A cysteine, set in a loop beside a proline, marks one edge of a largely helical site on a UPF0033 domain-containing protein from Gammaproteobacteria. A nanobody was varied against this target, with each variant compared with the baseline, the best design up to that point. No experimental data underlie the structures or binding outcomes; all are predictions.

Target: MSHQTLDMSGHNCPMPILKTKQALTAMNAKDTIEVICTDKGSTKDFIAFCNQTGNALISHSDQDNHFIFHIEKS

Starting nanobody: QVQLQESGGGLVQAGGSLRLSCAVSGSISSDATMDWYRQAPGKQRELVASLIDPSFTYYADSVKGRFTITRDNAKNTVYLQMNSLKPEDTAVYYCHADMLLSKTSTETEEYWGQGTQVTVSS

Computed backbone of the complex, before any changes:
Amino acid sequence: MSHQTLDMSGHNCPMPILKTKQALTAMNAKDTIEVICTDKGSTKDFIAFCNQTGNALISHSDQDNHFIFHIEKS
Amino acid sequence: QVQLQESGGGLVQAGGSLRLSCAVSGSISSDATMDWYRQAPGKQRELVASLIDPSFTYYADSVKGRFTITRDNAKNTVYLQMNSLKPEDTAVYYCHADMLLSKTSTETEEYWGQGTQVTVSS
């Protein structure tokens, strides 16, 4: 299992989702990625993205307009 | 070499419908992101719809519920169905693709079409 961090601070919807999808395509099952966002719509987008694509949203947090998503490839 | 060619634009009355087509020549992976952008005179190009994944589609708020992006892999064609058109939808519409260079890389290559004019009269 591997883990990586993707910093999408300052990027607007839907660029964080697009780059996350591209990173997940290159990952193996059970690998994890942490995605850092500053767009306030990110939580809704990542919940929907993970639900619809079948990747697990392990956790997410919201601190001072920083949104952090921890995703496991299924 | 990938090339994108839009068609289906034209003049339509408000409330009408149009379907844009984007013919893809060359080989493009099924997991490529396919998008529609538009640019009105004097404005910046804006994203309208994106097929980020076969199971996840994004729409700009201004077109949600009216526009639908679809992809026919057998025909190598992407469509934008535009219903309930408004004068503010008047723009040149561009097809765009963003494709991974390989299955083990996060580097991508972008492709743009030449655009098709959509004009919505009141």

Numbering runs sequentially along each chain rather than by an antibody scheme. Residues belong to the nanobody unless assigned to the target.

The first variant combined Ile52Asp, Phe56Ile and Thr104Phe. In CDR2, Ile52 lay against target Pro14, Ile17, Leu18 and Lys21, and Phe56 against target Ile17, Ala48, Phe49 and Gln52; Thr104 in CDR3 had no lasting contact. Predicted engagement was far worse than the baseline's. No reliable binding mode emerged, plausibly because a charge and a smaller side chain suited this hydrophobic patch poorly.

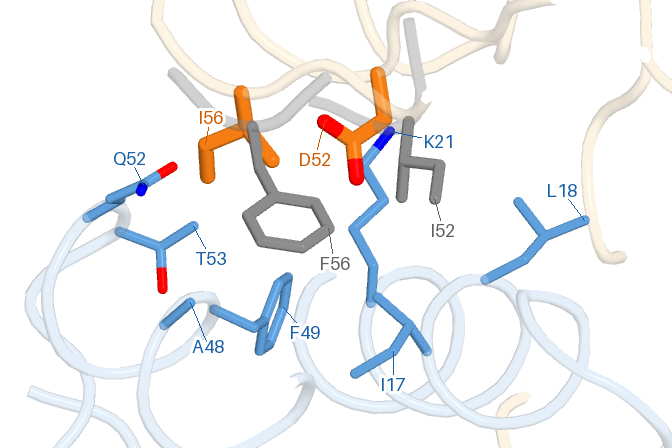
Ile52Asp and Phe56Ile overlaid on the baseline pose near target Ile17, Leu18 and Phe49, with old side chains gray, new ones orange and target residues blue. Each close-up shows one of several predicted models, with close polar atoms joined by dashes; the text follows the consensus of the predictions, so the two can differ.

Asp31Lys, Ala32Ser and Asp53Arg altered a CDR1 residue with a backbone hydrogen bond to target Lys21, a neighbor grazing that lysine, and a CDR2 contact with target Thr53. The variant was modelled as a severely compromised binder, with no dependable pose. Reversing two charges near a target lysine may have caused repulsion.

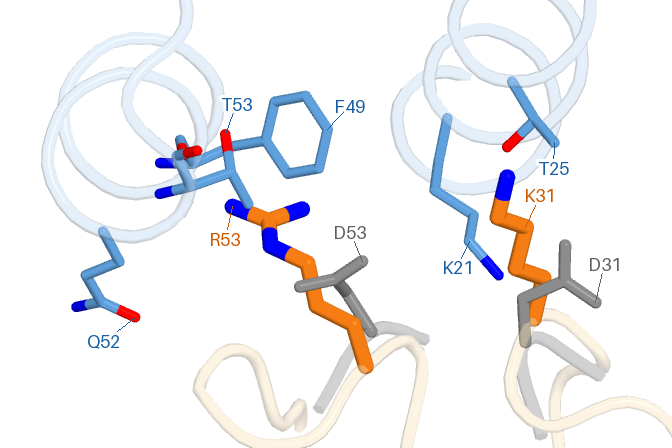
Asp31Lys and Asp53Arg overlaid on the baseline pose near target Lys21 and Thr53.

Phe56Tyr added a hydroxyl to the ring lying on the target's hydrophobic patch, while Met99Gln changed a CDR3 residue without stable contacts. This variant was predicted to bind better and became the baseline. Tyr56 kept target Ile17, Ala48 and Phe49 but not Gln52, Ser55 gained target Thr53, and Gln99 stayed clear. Tyrosine may suit a patch with a polar rim, although neither mutation was isolated.

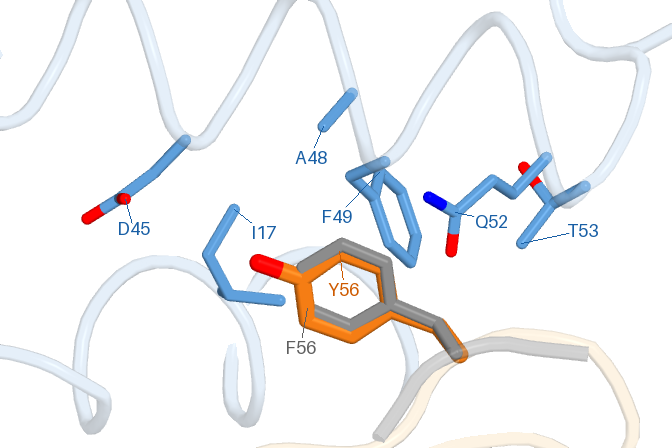
Phe56Tyr beside target Ile17, Ala48 and Phe49.

In CDR3, Asp98Val replaced a hydrogen-bond partner of target Gln22, and Lys103Trp a residue brushing target Thr25 and Ala26. The computed effect on binding was a large reduction, and placement became uncertain. Valine's side chain cannot hydrogen-bond, and tryptophan may have been too bulky.

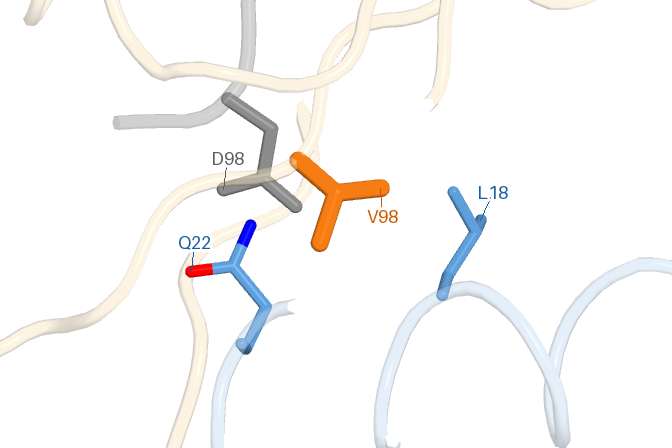
Asp98Val near target Leu18 and Gln22.

Ser55Glu, Leu101Ile and Thr106Val came next. Ser55 had touched target Gln52 and Thr53, Thr106 had touched target Ala23, and Leu101 had no steady partner. Predicted recognition was much poorer, with no convincing complex. Glutamate, the least conservative change, may have fitted badly against the helix.

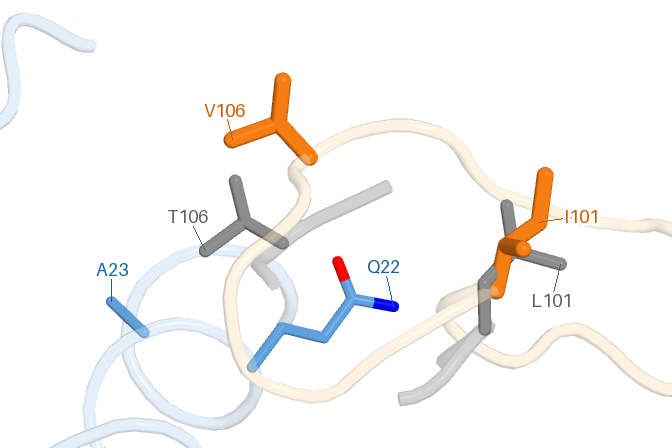
Thr106Val and Leu101Ile overlaid on the baseline pose near target Gln22 and Ala23.

Thr57Ala, at a noncontacting CDR2 position, accompanied Asp98Glu and Thr106Val, where the old residues met target Gln22 and Ala23, respectively. The target was predicted to be engaged better, and all three mutations were carried forward. Glu98 preserved the hydrogen bond, Val106 skimmed target Gln22 and Ala23, and Ala57 remained uninvolved. Ser55 exchanged target Thr53 for a hydrogen bond to the target Gln52 backbone. Glutamate's longer reach may have helped.

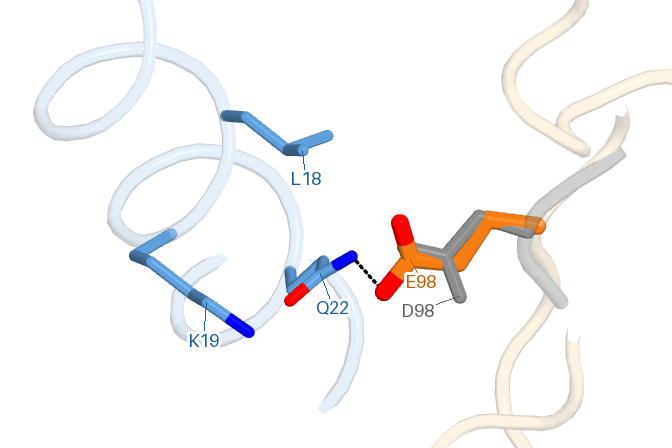
Asp98Glu near target Leu18, Lys19 and Gln22.

Thr33Ser trimmed a CDR1 contact with target Leu18, Ile52Phe enlarged the residue amid target Pro14, Ile17, Leu18 and Lys21, and Leu100His altered a CDR3 contact with target Gln22 and Thr25. The variant behaved in the model as a greatly weakened binder and found no settled orientation. A rigid ring may have overfilled the space that isoleucine occupied.

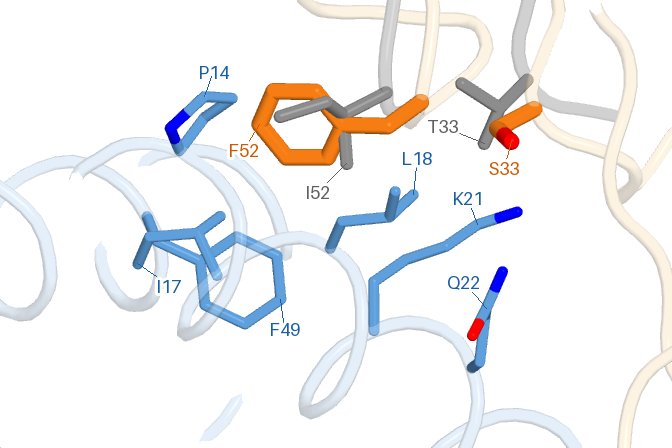
Ile52Phe and Thr33Ser near target Ile17, Leu18 and Lys21.

Leu100Ile reshaped the same contact with target Gln22 and Thr25, while Ser105Asp changed a residue just reaching target Ala26. This variant was expected to bind about equally, so the baseline stood. Ile100 retained both partners and Asp105 had none, while Lys103 settled against target Ala26 and Val106 against target Gln22. Either aliphatic isomer apparently served at position 100.

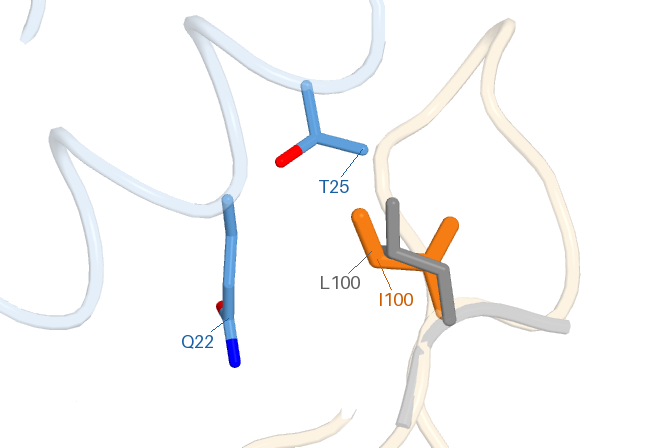
Leu100Ile beside target Gln22 and Thr25.

Ser55Asn, Tyr58Lys and Leu100Pro replaced residues that had met the target at the Gln52 backbone, at Cys13 and Pro14, and at Gln22 and Thr25, respectively. The predicted effect was a steep loss of binding, without a trustworthy pose. Lysine lacks a flat face to lay against the target's proline, and Pro100 may have distorted CDR3.

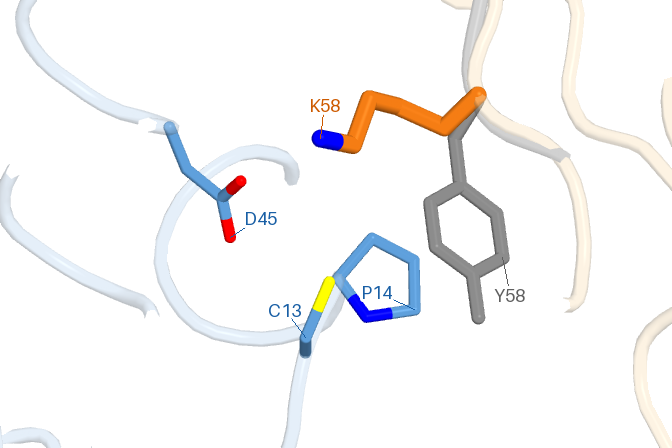
Tyr58Lys overlaid on the baseline pose near target Cys13 and Pro14.

Tyr58Ser and Glu98Thr shortened the CDR2 residue covering target Cys13 and Pro14 and the CDR3 residue bonded to target Gln22. Modelled recognition was far poorer, and no clear arrangement resulted. Both replacements were possibly too short to reach their partners.

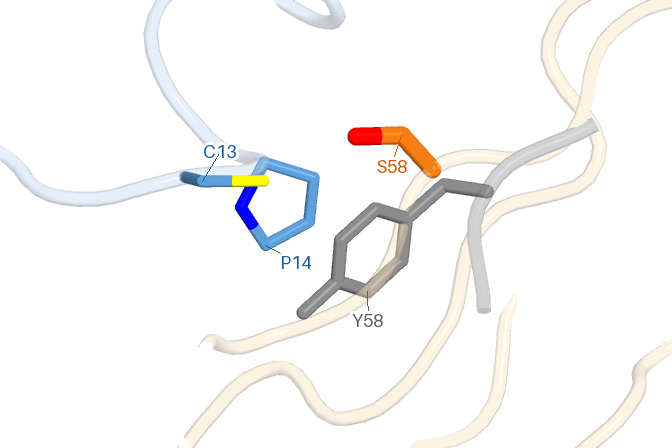
Tyr58Ser near target Cys13 and Pro14.

Leu101Ile and Ser105Thr affected one CDR3 residue off the interface and another in faint contact with target Ala26. Predicted engagement was better, making this the baseline. Neither new residue held a contact, but Lys103 gained target Ala26, and Val106 and Thr108 gained target Gln22; Ser55 lost its hydrogen bond. The β-branched side chains may have favored a useful loop shape. With Ile101 and Val106 both accommodated, Ser55Glu became the likeliest cause of the fifth variant's decline.

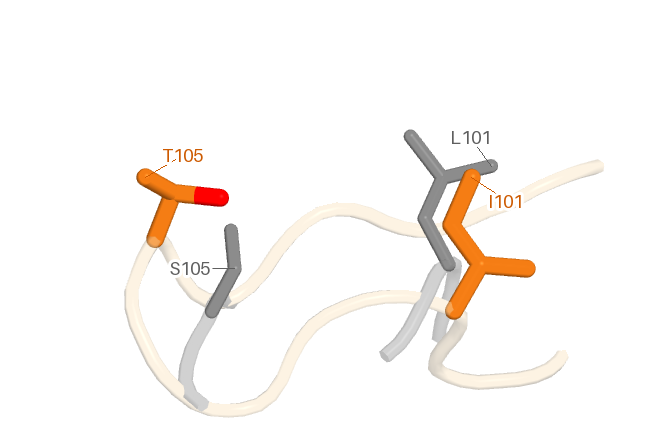
Ser105Thr and Leu101Ile, with no target residue near enough to be drawn.

Thr33Arg, Tyr56Glu and Glu98Gln were combined. Thr33 had touched target Leu18 and hydrogen-bonded to target Lys21, Tyr56 had covered target Ile17, Ala48, Phe49 and Gln52, and Glu98 had bonded to target Gln22. The variant was computed to be a much poorer binder, lacking a credible pose. Arginine beside a lysine and a carboxylate on a hydrophobic surface were both plausible liabilities.

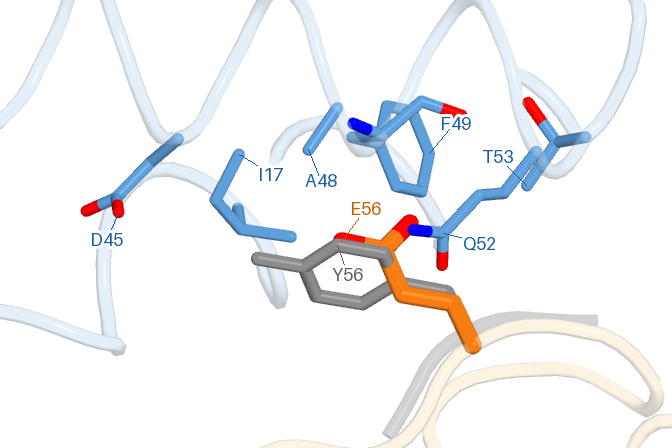
Tyr56Glu overlaid on the baseline pose near target Ile17, Asp45 and Phe49.

Ser55His and Tyr56His placed imidazoles at the CDR2 contacts with target Thr53 and with the patch around target Phe49. This variant was predicted to bind far worse and could not be placed reliably. Histidine may have been too large at position 55, or too small and polar at 56.

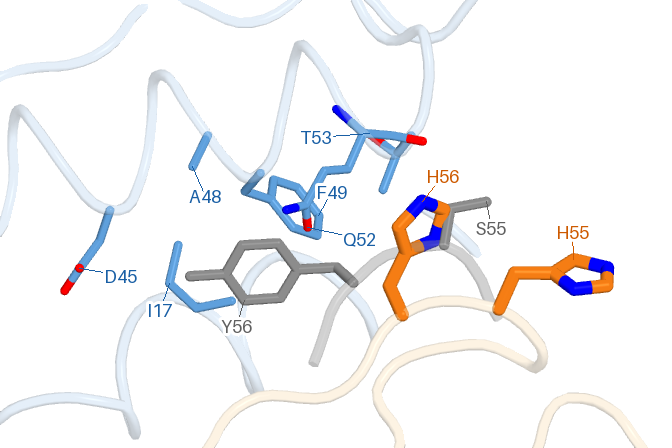
Ser55His and Tyr56His near target Phe49, Gln52 and Thr53.

Tyr56Lys and Tyr58Leu exchanged the rings resting on the target's Phe49 patch and its Cys13–Pro14 loop. The modelled effect was a large drop in binding, with no well-defined complex. This suggested that aromatic surface mattered at one or both positions.

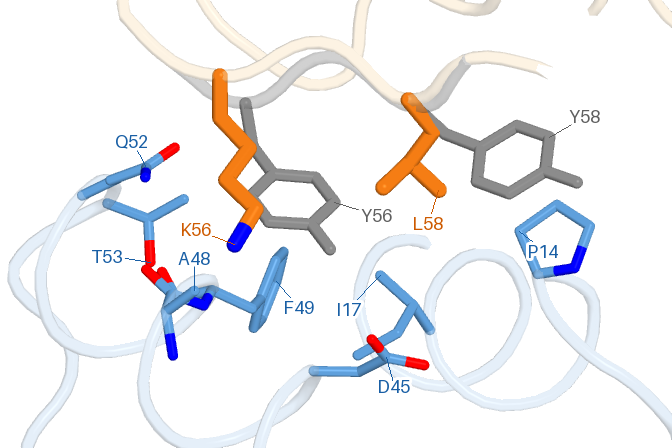
Tyr56Lys and Tyr58Leu overlaid on the baseline pose near target Pro14, Ile17 and Phe49.

Asp31Glu lengthened the residue whose backbone bonded to target Lys21, while Asp53Tyr and Ser55Gly replaced residues touching target Thr53. Predicted recognition was much poorer. Glu31 added a hydrogen bond to target Thr25, Glu98 formed a salt bridge with target Lys19, and Gly55 only grazed target Gln52. Tyr53 spread over target Ile17, Phe49, Gln52 and Thr53, whereas Tyr56 lost target Ala48, Phe49 and Gln52. The new ring apparently displaced Tyr56, at a cost the added contacts did not repay.

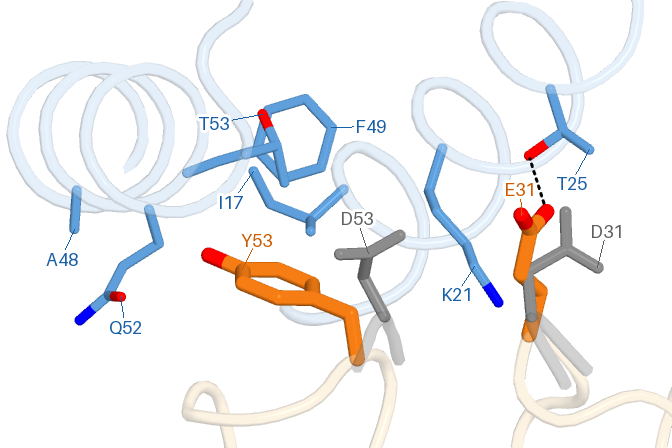
Asp53Tyr and Asp31Glu near target Lys21, Thr25, Phe49 and Thr53.

Glu98Asp and Val106Thr restored the starting residues at two contacts with target Gln22. Engagement was predicted to be worse, and the baseline was kept. Asp98 still hydrogen-bonded and Ser55 regained its bond, but Thr106 shifted to target Ala23, Leu100 lost target Ala26, and Thr108 lost target Gln22. Glutamate, valine or both probably helped seat CDR3 along the helix.

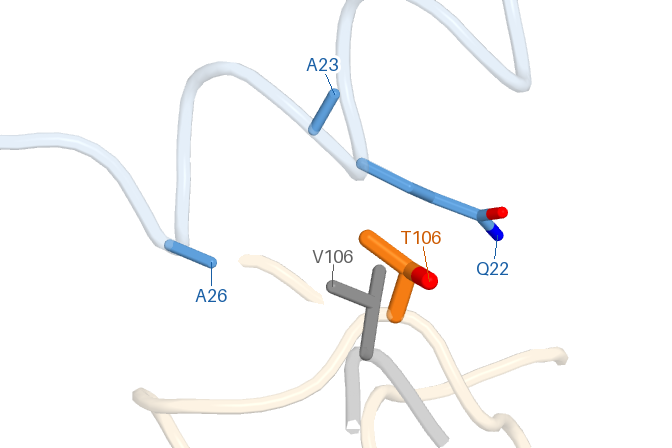
Val106Thr near target Gln22, Ala23 and Ala26.

The best design was the eleventh variant, carrying Phe56Tyr, Thr57Ala, Asp98Glu, Met99Gln, Leu101Ile, Ser105Thr and Thr106Val. It was predicted to bind far better than the starting nanobody, through a confidently modelled interface.

Final nanobody: QVQLQESGGGLVQAGGSLRLSCAVSGSISSDATMDWYRQAPGKQRELVASLIDPSYAYYADSVKGRFTITRDNAKNTVYLQMNSLKPEDTAVYYCHAEQLISKTTVETEEYWGQGTQVTVSS

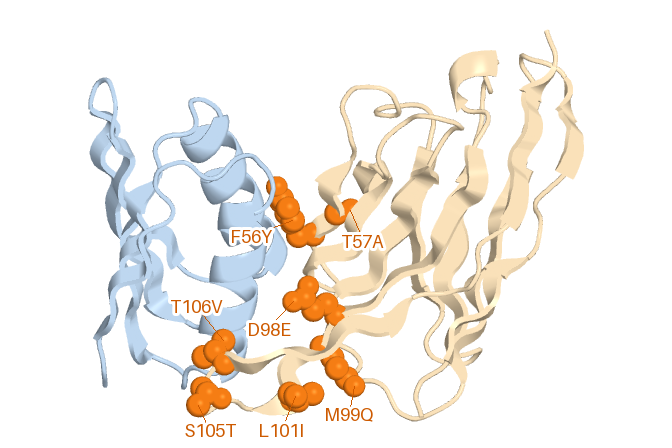
The final complex, with the target pale blue, the nanobody pale orange and side chains differing from the start shown as orange spheres.

Although mutations were never tested singly, the predictions favored a hydrophobic CDR2 core: isoleucine at 52 against target Ile17 and Leu18, a large aromatic at 56 over target Ala48 and Phe49, and tyrosine at 58 on target Cys13 and Pro14. Around it they favored threonine at 33, serine at 55 and aspartates at 31 and 53. Along the target helix from Gln22 to Ala26, they favored an acid at 98, preferably glutamate paired with valine at 106, leucine or isoleucine at 100, and β-branched residues at 101 and 105. They argued against charge at 52, 56 or 58, positive residues near target Lys21, added bulk at 52, 53 or 55, and removal of the carboxylate at 98.